# Mutating a minibinder against the copper chaperone PCu(A)C

The target was the copper chaperone PCu(A)C from an Alphaproteobacteria bacterium.

Target sequence: MKISHCTFLFLLSVFFMGANAHAEHNCARDAFAFASLKGVAHGAAFMTLHNPTKHEWNITKVTSDRAARTELHDHEHNAQGVMRMVHLKQLTIPAGASVSLAPSGKHVMLFDVKTPLVAGESFTVVFSDNNHIVCTVPITVRDR

Starting binder sequence: MKTYRFIFEYDKDNPRLKQLFINLMRYLYFKMSKKFGKNLTVEAKPIKIGGKKYLVITVTEDD

Predicted starting complex, target first:
């Protein structure tokens, strides 16, 4: 009776194929946003982005299901104590490299958040290299 | 090119002051960008005049 051995291996293959379908979205860690302040319609999201691929990313677009408009912003600080904040039109992440988006640095700016962000909620931020999505990030909202 | 200037007096250096300034810059970027529908540069410079401390925030429309 030899049917069970071949059938068993086939079923295991199908099971592992389903599990592997999600491994390639592991492109961010420590992703969070702060809960909204009363009457404040903007927000910011933070994370460590990681490019696990063999190809450079040139991120030119960021979107979110939670905001009407979403932008990458840079925050800079010079030796004279001058601080500067701008819309970052492109973020380049070399193959295998990571970039920190932090409260005092580069960040995702959320414009006209559709409903106030409440601690414990989740929403999504999507990064694209032109028209190609490279990273989809679940954001956890936490207390300030 | 349009430039807008905001001046804020503050009393005391503290370890949270940098984050307060960053939050204020984000707020002004949001409010001014919504009003004018353009990309902006927000620049903040702490200065001291006559023993008083000021944060001068300059908002410039990108062309």
């Amino acid at each position: 009776m030899k049917i069970s051995h071949c059938t068993f291996l086939f079923l295991l293959s199908v099971f592992f194929m389903g599990a592997n379908a999600h491994a390639e979205h592991n492109c961010a860690r420590d992703a969070f946003a702060f809960a909204s302040l009363k009457g404040v319609a903007h927000g910011a999201a933070f994370m460590t982005l990681h490019n696990p691929t063999k190809h450079e990313w040139n991120i030119t677009k960021v979107t979110s299901d939670r905001a009407a408009r979403t932008e990458l912003h840079d925050h800079e600080h010079n030796a004279q104590g001058v601080m500067r904040m701008v819309h970052l039109k492109q973020l380049t992440i070399p193959a295998g490299a990571s970039v920190s988006l932090a409260p005092s640095g580069k960040h995702v700016m959320l414009f006209d958040v559709k409903t106030p962000l409440v601690a414990g909620e989740s929403f999504t931020v999507v990064f694209s290299d032109n028209n190609h999505i490279v990273c989809t990030v679940p954001i956890t909202v936490r207390d300030r | 090119m349009k430039t807008y200037r905001f001046i804020f007096e503050y009393d005391k250096d503290n370890p949270r002051l940098k984050q307060l300034f960053i939050n204020l810059m984000r707020y002004l970027y949001f409010k001014m960008s919504k009003k004018f529908g353009k990309n902006l540069t927000v620049e903040a410079k702490p200065i001291k005049i006559g023993g008083k401390k000021y944060l001068v925030i300059t908002v410039t429309e990108d062309d």

Every structure and outcome described here was computed, and none was measured.

## 1. Y to K at position 27

The first variant changed Y to K at position 27, in the binder's first helix, where the tyrosine lay against target H42. The predicted outcome was a large loss of affinity, so the starting design remained the current lead.

The lysine only grazed H42. Binder Y29 picked up contacts, but binder M25, R26 and N39 lost touch with target H75, A44 and H87, respectively. That spread suggested a shift across the interface beyond the loss of the ring itself.

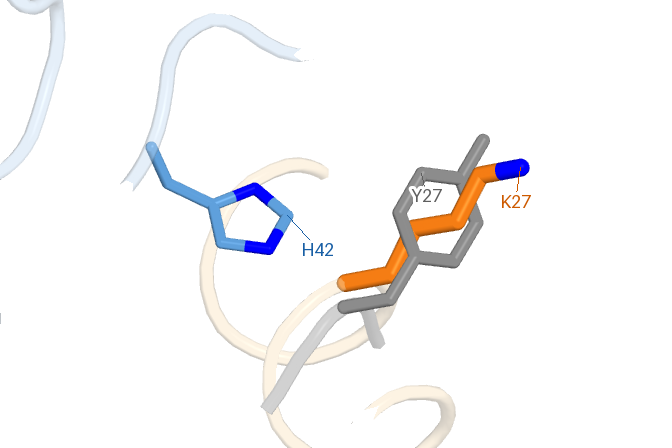
Y to K at position 27 beside target H42, with the old side chain in gray, the new one in orange and target residues in blue. Each close-up shows one of several predicted models, with close polar atoms joined by dashes; the discussion ignores those that don't recur across predictions.

## 2. F to Y at position 30

One helical turn along, F became Y at position 30. The phenylalanine had rested against target A41, H42, F111 and D112. Compared with the current lead, this mutation produced tighter predicted binding, and it was carried forward.

The tyrosine stayed against H42, F111 and D112 and added a hydrogen bond to D112. The likely advantage was that it kept an aromatic ring among the target's rings while offering a hydroxyl to the neighboring carboxylate.

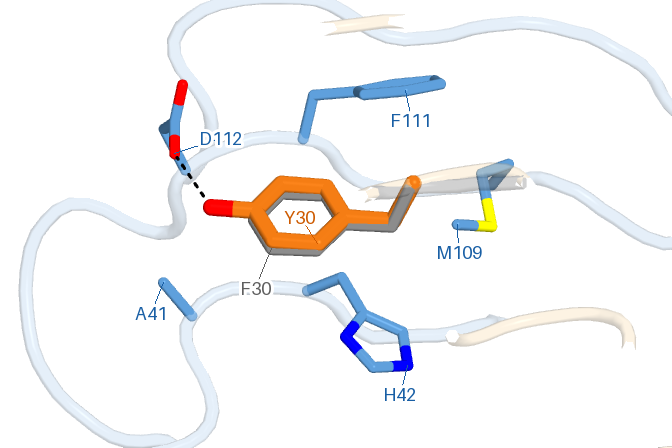
F to Y at position 30, with target A41, H42, M109, F111 and D112.

## 3. N to D at position 39

In the loop before the binder's second strand, N became D at position 39. The asparagine had touched target H87 and hydrogen-bonded to it. The variant was predicted to bind more tightly and became the current lead.

Aspartate, almost the same shape, preserved both interactions and formed a salt bridge with target K89. It also brought a negative charge near target E71, but the salt bridge apparently outweighed that repulsion.

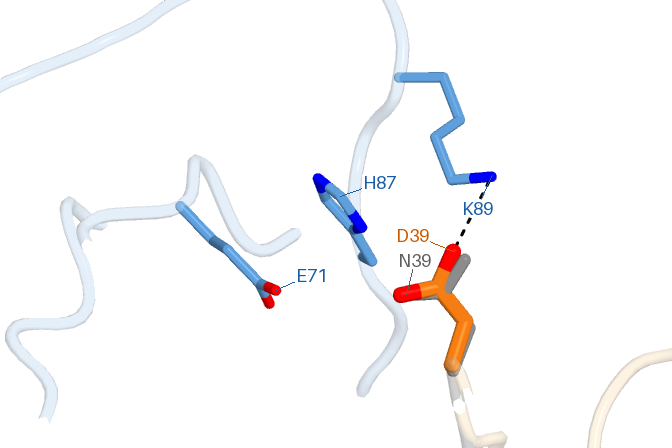
N to D at position 39, with target E71, H87 and K89.

## 4. Y to K at position 27

The Y to K mutation at position 27 was tried again, now in a binder carrying Y30 and D39. The tyrosine still lay against target H42. The mutation left predicted binding about as it was and was not kept.

This time the lysine made proper contact with H42, and the only loss elsewhere was between binder P46 and target G81. Perhaps the new polar interactions steadied the complex enough to tolerate it. The same mutation could evidently have quite different effects in different backgrounds.

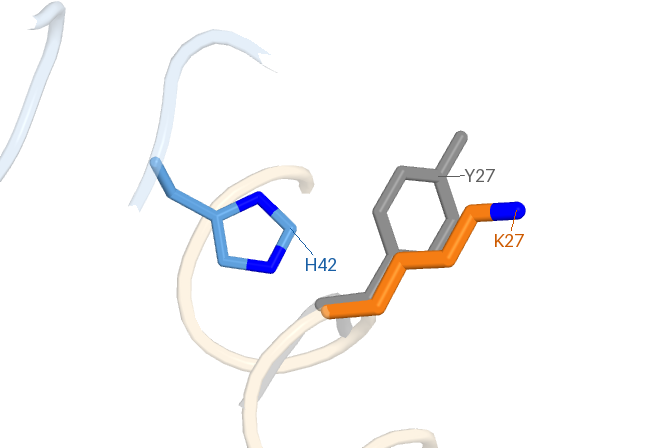
Y to K at position 27, with target H42.

## 5. Y to N at position 29

Next, Y became N at position 29, where the helix had placed a ring against target H73, V86 and F111. The prediction was a large loss of affinity, and the current lead stood.

The variant could not be placed on the target with confidence, so its contacts could not be interpreted. A short, polar asparagine would probably be unable to cover the aromatic and aliphatic surface that tyrosine had spanned.

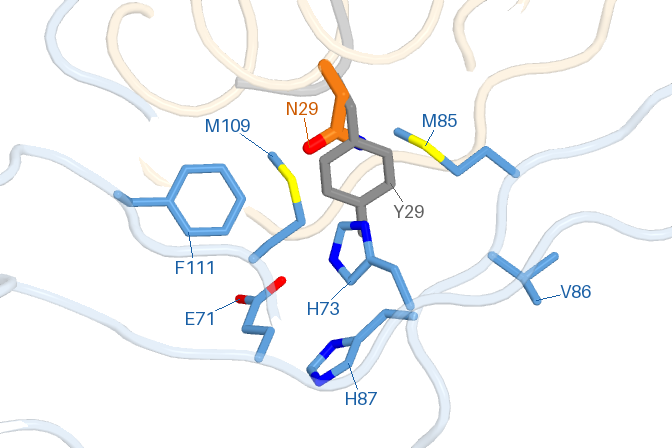
Y to N at position 29, with target E71, H73, M85, V86, H87, M109 and F111.

## 6. M to A at position 25

This variant changed M to A at position 25 of the helix. The methionine had nestled among target H75, M83, R84 and M85. Much looser binding was predicted, and the mutation was dropped.

Alanine kept only a faint contact with M85. Binder Y29 now reached M85 too, but this presumably could not make up for the space left by a long hydrophobic side chain.

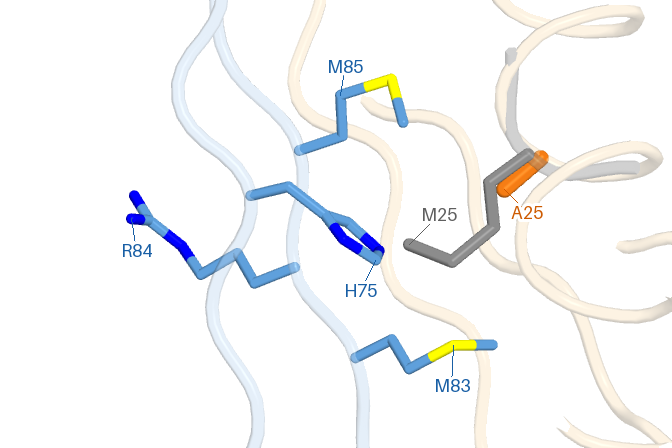
M to A at position 25, with target H75, M83, R84 and M85.

## 7. N to E at position 23, M to L at position 32 and T to V at position 41

Three mutations came together: N to E at position 23 and M to L at position 32, both in the helix, and T to V at position 41 in the second strand. Only the threonine had made consistent contact, with target R84 and V86. The variant was predicted to bind more tightly than the current lead and replaced it, carrying all three mutations forward.

Binder V41 kept the threonine's partners, E23 brushed target R144, and L32 stayed off the target. Binder F21 lost contact with target M83. Valine may have suited the nonpolar V86 better, and glutamate may have felt the charge of R144, but no variant separated the three contributions.

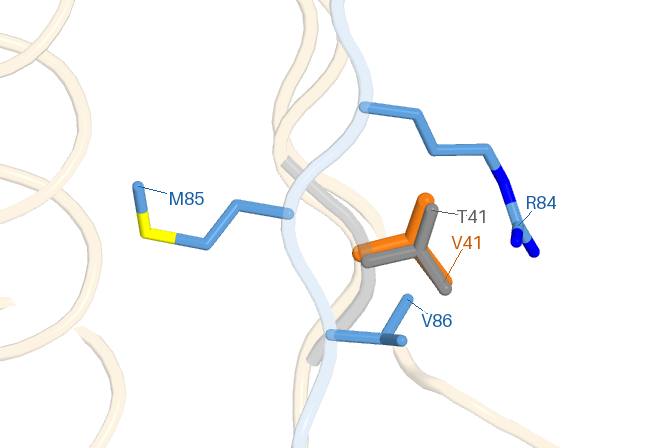
T to V at position 41, with target R84, M85 and V86.

## 8. M to W at position 25

Binder M25, still set among target H75, M83, R84 and M85, was changed to W. This greatly weakened modelled binding, and methionine was retained.

Tryptophan touched H75 and M83 but missed R84 and M85, although binder Y29 and E43 gained contacts with M85 and R84, respectively. Taken with the alanine result, this suggested a site that needed both length and flexibility, which a broad, rigid ring could not supply.

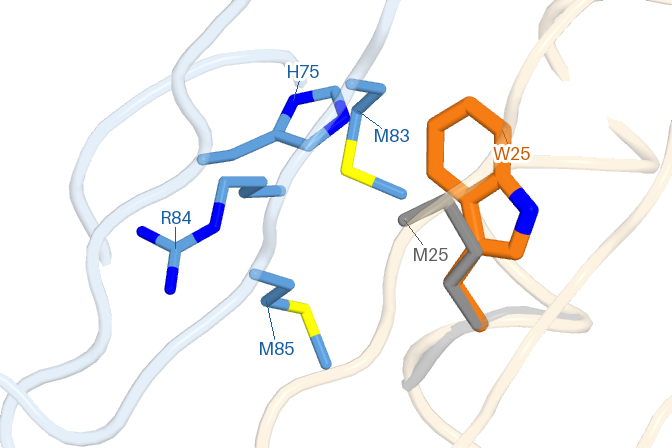
M to W at position 25, with target H75, M83, R84 and M85.

## 9. R to D at position 26

The charge at helix position 26 was reversed by changing R to D. The arginine had reached across target A44, F46, M85, H107 and M109, hydrogen-bonding to H107 and the backbone of P103. The predicted result was a steep fall in affinity, and the current lead was unchanged.

Aspartate touched M85 and hydrogen-bonded to target H75, but the arginine's other interactions were gone. Binder Y29 also traded target V86 for M85. The loss of reach and of hydrogen-bond donors probably mattered, so charge alone need not have been the cause.

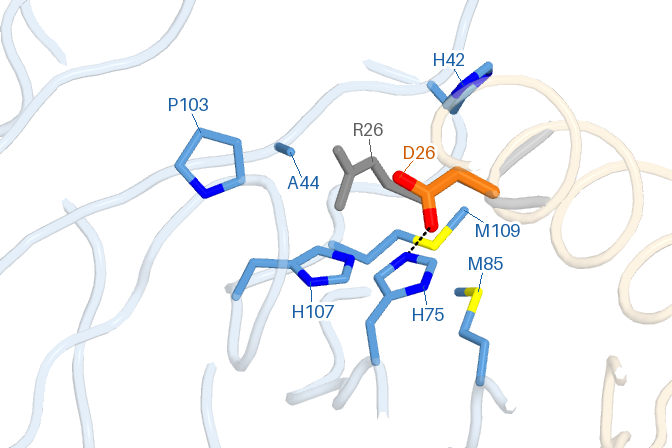
R to D at position 26, with target H42, A44, H75, M85, P103, H107 and M109.

## 10. A to S at position 44

In the binder's second strand, A became S at position 44. The alanine had lain against target M83 and shared a backbone hydrogen bond with it. Predicted binding was roughly equivalent, and the current lead kept its alanine.

Serine preserved the backbone bond but lost the side-chain contact, and binder M25 lost touch with target R84. It seemed small enough to leave the strand pairing intact, without offering anything extra.

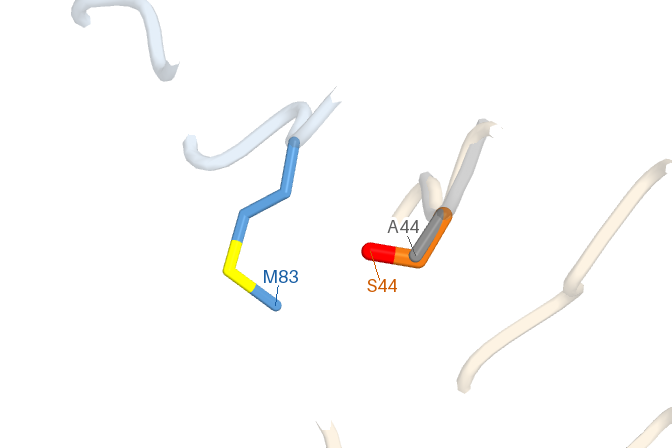
A to S at position 44, with target M83.

## 11. V to T at position 42

In the same strand, V became T at position 42. The valine's backbone had been hydrogen-bonded to that of target M85. The variant was predicted to bind far less tightly than the current lead and was set aside.

The backbone bond survived, and the only contact lost was between binder Y29 and target V86, which hardly explained so large an effect. One possibility was that a hydroxyl disturbed hydrophobic packing between the binder's strand and helix.

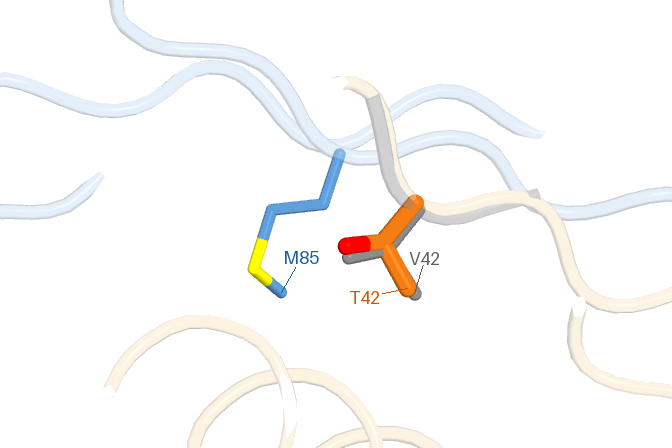
V to T at position 42, with target M85.

## 12. K to L at position 18

Earlier in the helix, K became L at position 18, where the lysine had only skimmed target H77 and M83. Modelled binding was essentially unchanged, and the mutation was not adopted.

Leucine settled against M83, and binder F21 regained its contact there. The added hydrophobic contact was probably too peripheral to count for much.

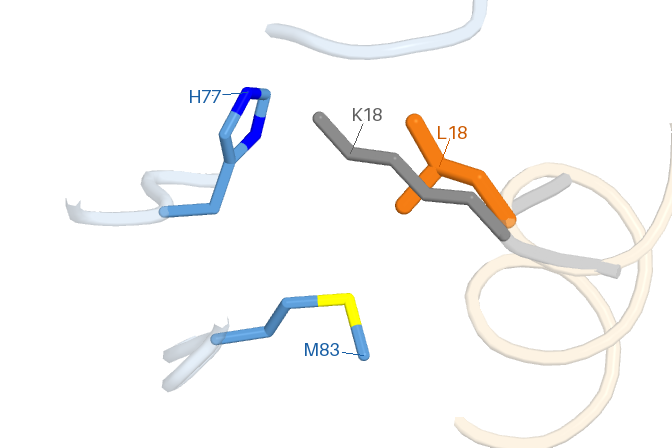
K to L at position 18, with target H77 and M83.

## 13. E to R at position 23, D to V at position 39 and A to G at position 44

This variant combined E to R at position 23, D to V at position 39 and A to G at position 44. The glutamate had brushed target R144, the aspartate had engaged target H87 and K89, and the alanine had paired with target M83. A large loss of affinity was predicted, and none of the mutations was kept.

Binder R23 placed a positive charge near R144. V39 no longer held the target, and binder K38 came near the similarly charged K89. G44 kept only the backbone bond. Gains elsewhere, including binder Y30 against target M109, did not compensate. Any of the three mutations could have contributed.

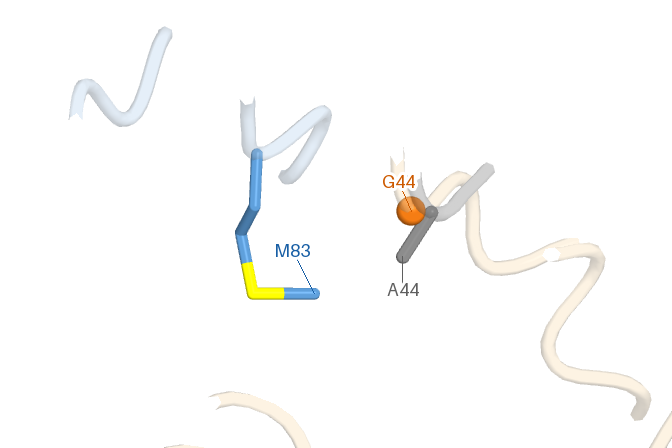
A to G at position 44, with target M83 and the old binder laid onto the new pose.

## 14. K to R at position 2, I to K at position 22 and D to E at position 39

Here K became R at position 2, I became K at position 22 and D became E at position 39. The loop lysine had no lasting target contact, the helical isoleucine had touched target H75, M83 and S104, and the aspartate had bonded to target H87 and K89. Together they produced much looser predicted binding, so the current lead remained.

Binder R2 stayed clear of the target, and K22 kept H75 and S104 but lost M83. E39 still hydrogen-bonded to H87 and touched K89, but without the salt bridge. Binder M25 also lost target M85, and binder Y29 moved from V86 to M85. A charge at a hydrophobic position and an overlong acid were both plausible causes, though neither was tested alone.

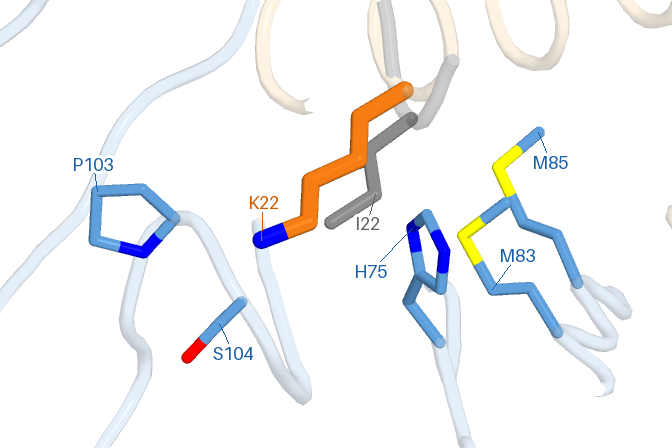
I to K at position 22, with target H75, M83, M85, P103 and S104.

## 15. A to I at position 44

Binder A44, with its backbone bond and side-chain contact to target M83, was changed to I. The complex was predicted to be far weaker than that of the current lead, and alanine stayed.

Isoleucine kept both interactions, so the contacts gave no explanation. Since serine had been tolerated, the bulkier branched side chain may have crowded the junction of binder and target.

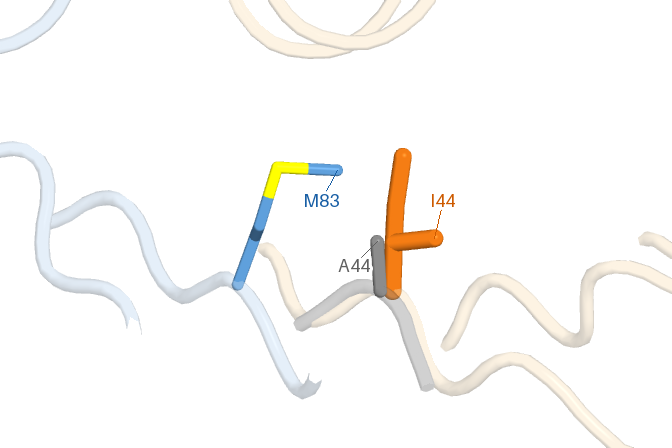
A to I at position 44, with target M83.

## 16. Y to Q at position 27

Binder Y27, lying against target H42, was changed to Q. This weakened predicted binding, and the mutation was not carried forward.

Glutamine touched H42 and hydrogen-bonded to it. Binder E23 also bonded to H42, and binder F21 returned to target M83. These gains left the decline unexplained. The ring may have offered a better surface for histidine, although lysine had matched it in one background.

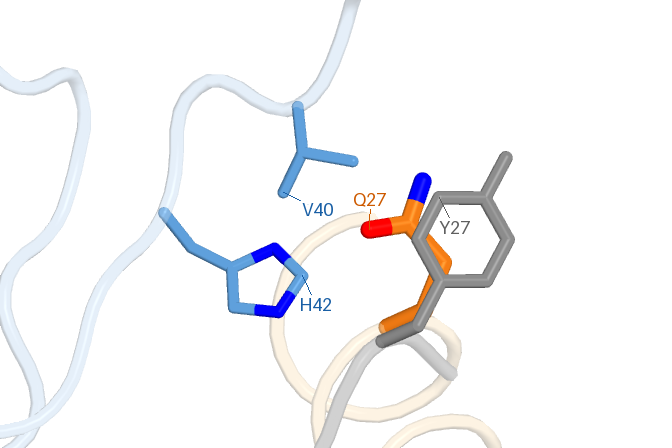
Y to Q at position 27, with target V40 and H42.

## 17. E to D at position 43

In the second strand, E became D at position 43, where the glutamate had rested against target V82. The predicted outcome was a loss of affinity, and glutamate was retained.

Aspartate gave up V82 and formed a salt bridge with target R84, while binder F21 again touched target M83. The new ion pair was possibly worth less than the lost packing, and aspartate is also generally less suited to a strand.

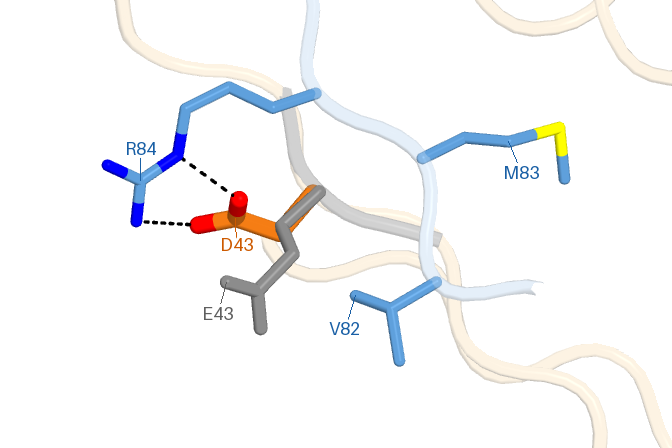
E to D at position 43, with target V82, M83 and R84.

## What the target wants from a binder

The best design was variant 7, which carried E23, Y30, L32, D39 and V41. It was predicted to bind far more tightly than the starting design, with a confidently modelled interface.

Final binder sequence: MKTYRFIFEYDKDNPRLKQLFIELMRYLYYKLSKKFGKDLVVEAKPIKIGGKKYLVITVTEDD

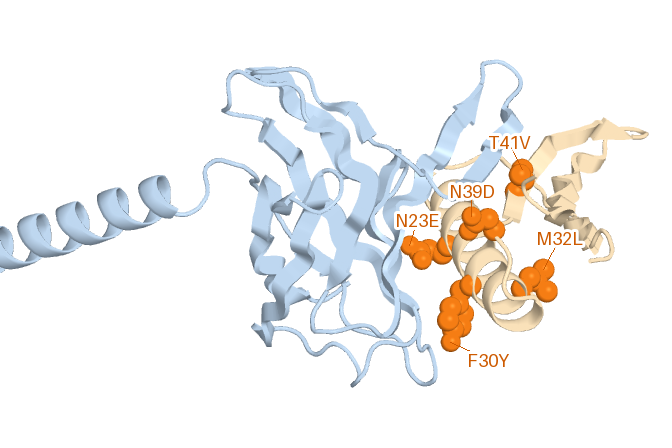
The whole final complex, with the target in pale blue, the binder in pale orange and side chains that differ from the start as orange spheres.

The predictions favored a helix with a flexible, hydrophobic methionine at position 25 against target H75, M83 and M85, and an arginine at 26 reaching target P103 and H107. They also favored tyrosines at 29 and 30 against target F111, the latter bonding to target D112. Tyrosine was the safest choice at 27, and the preferred design kept a hydrophobic isoleucine at 22.

Beside the helix, they favored a strand paired with the backbone of target M83 and M85, with valine at 42, glutamate at 43 and a small residue at 44. In the preceding loop, aspartate at 39 suited target H87 and K89. E23, L32 and V41 were supported only as a group.

The predictions argued against alanine or tryptophan at binder position 25, short polar or acidic replacements at 26 and 29, a hydroxyl at 42 and bulk at 44. New polar bonds were favored where the existing shape was preserved, as at 30 and 39, but not where they came with a smaller side chain, as at 27 and 43.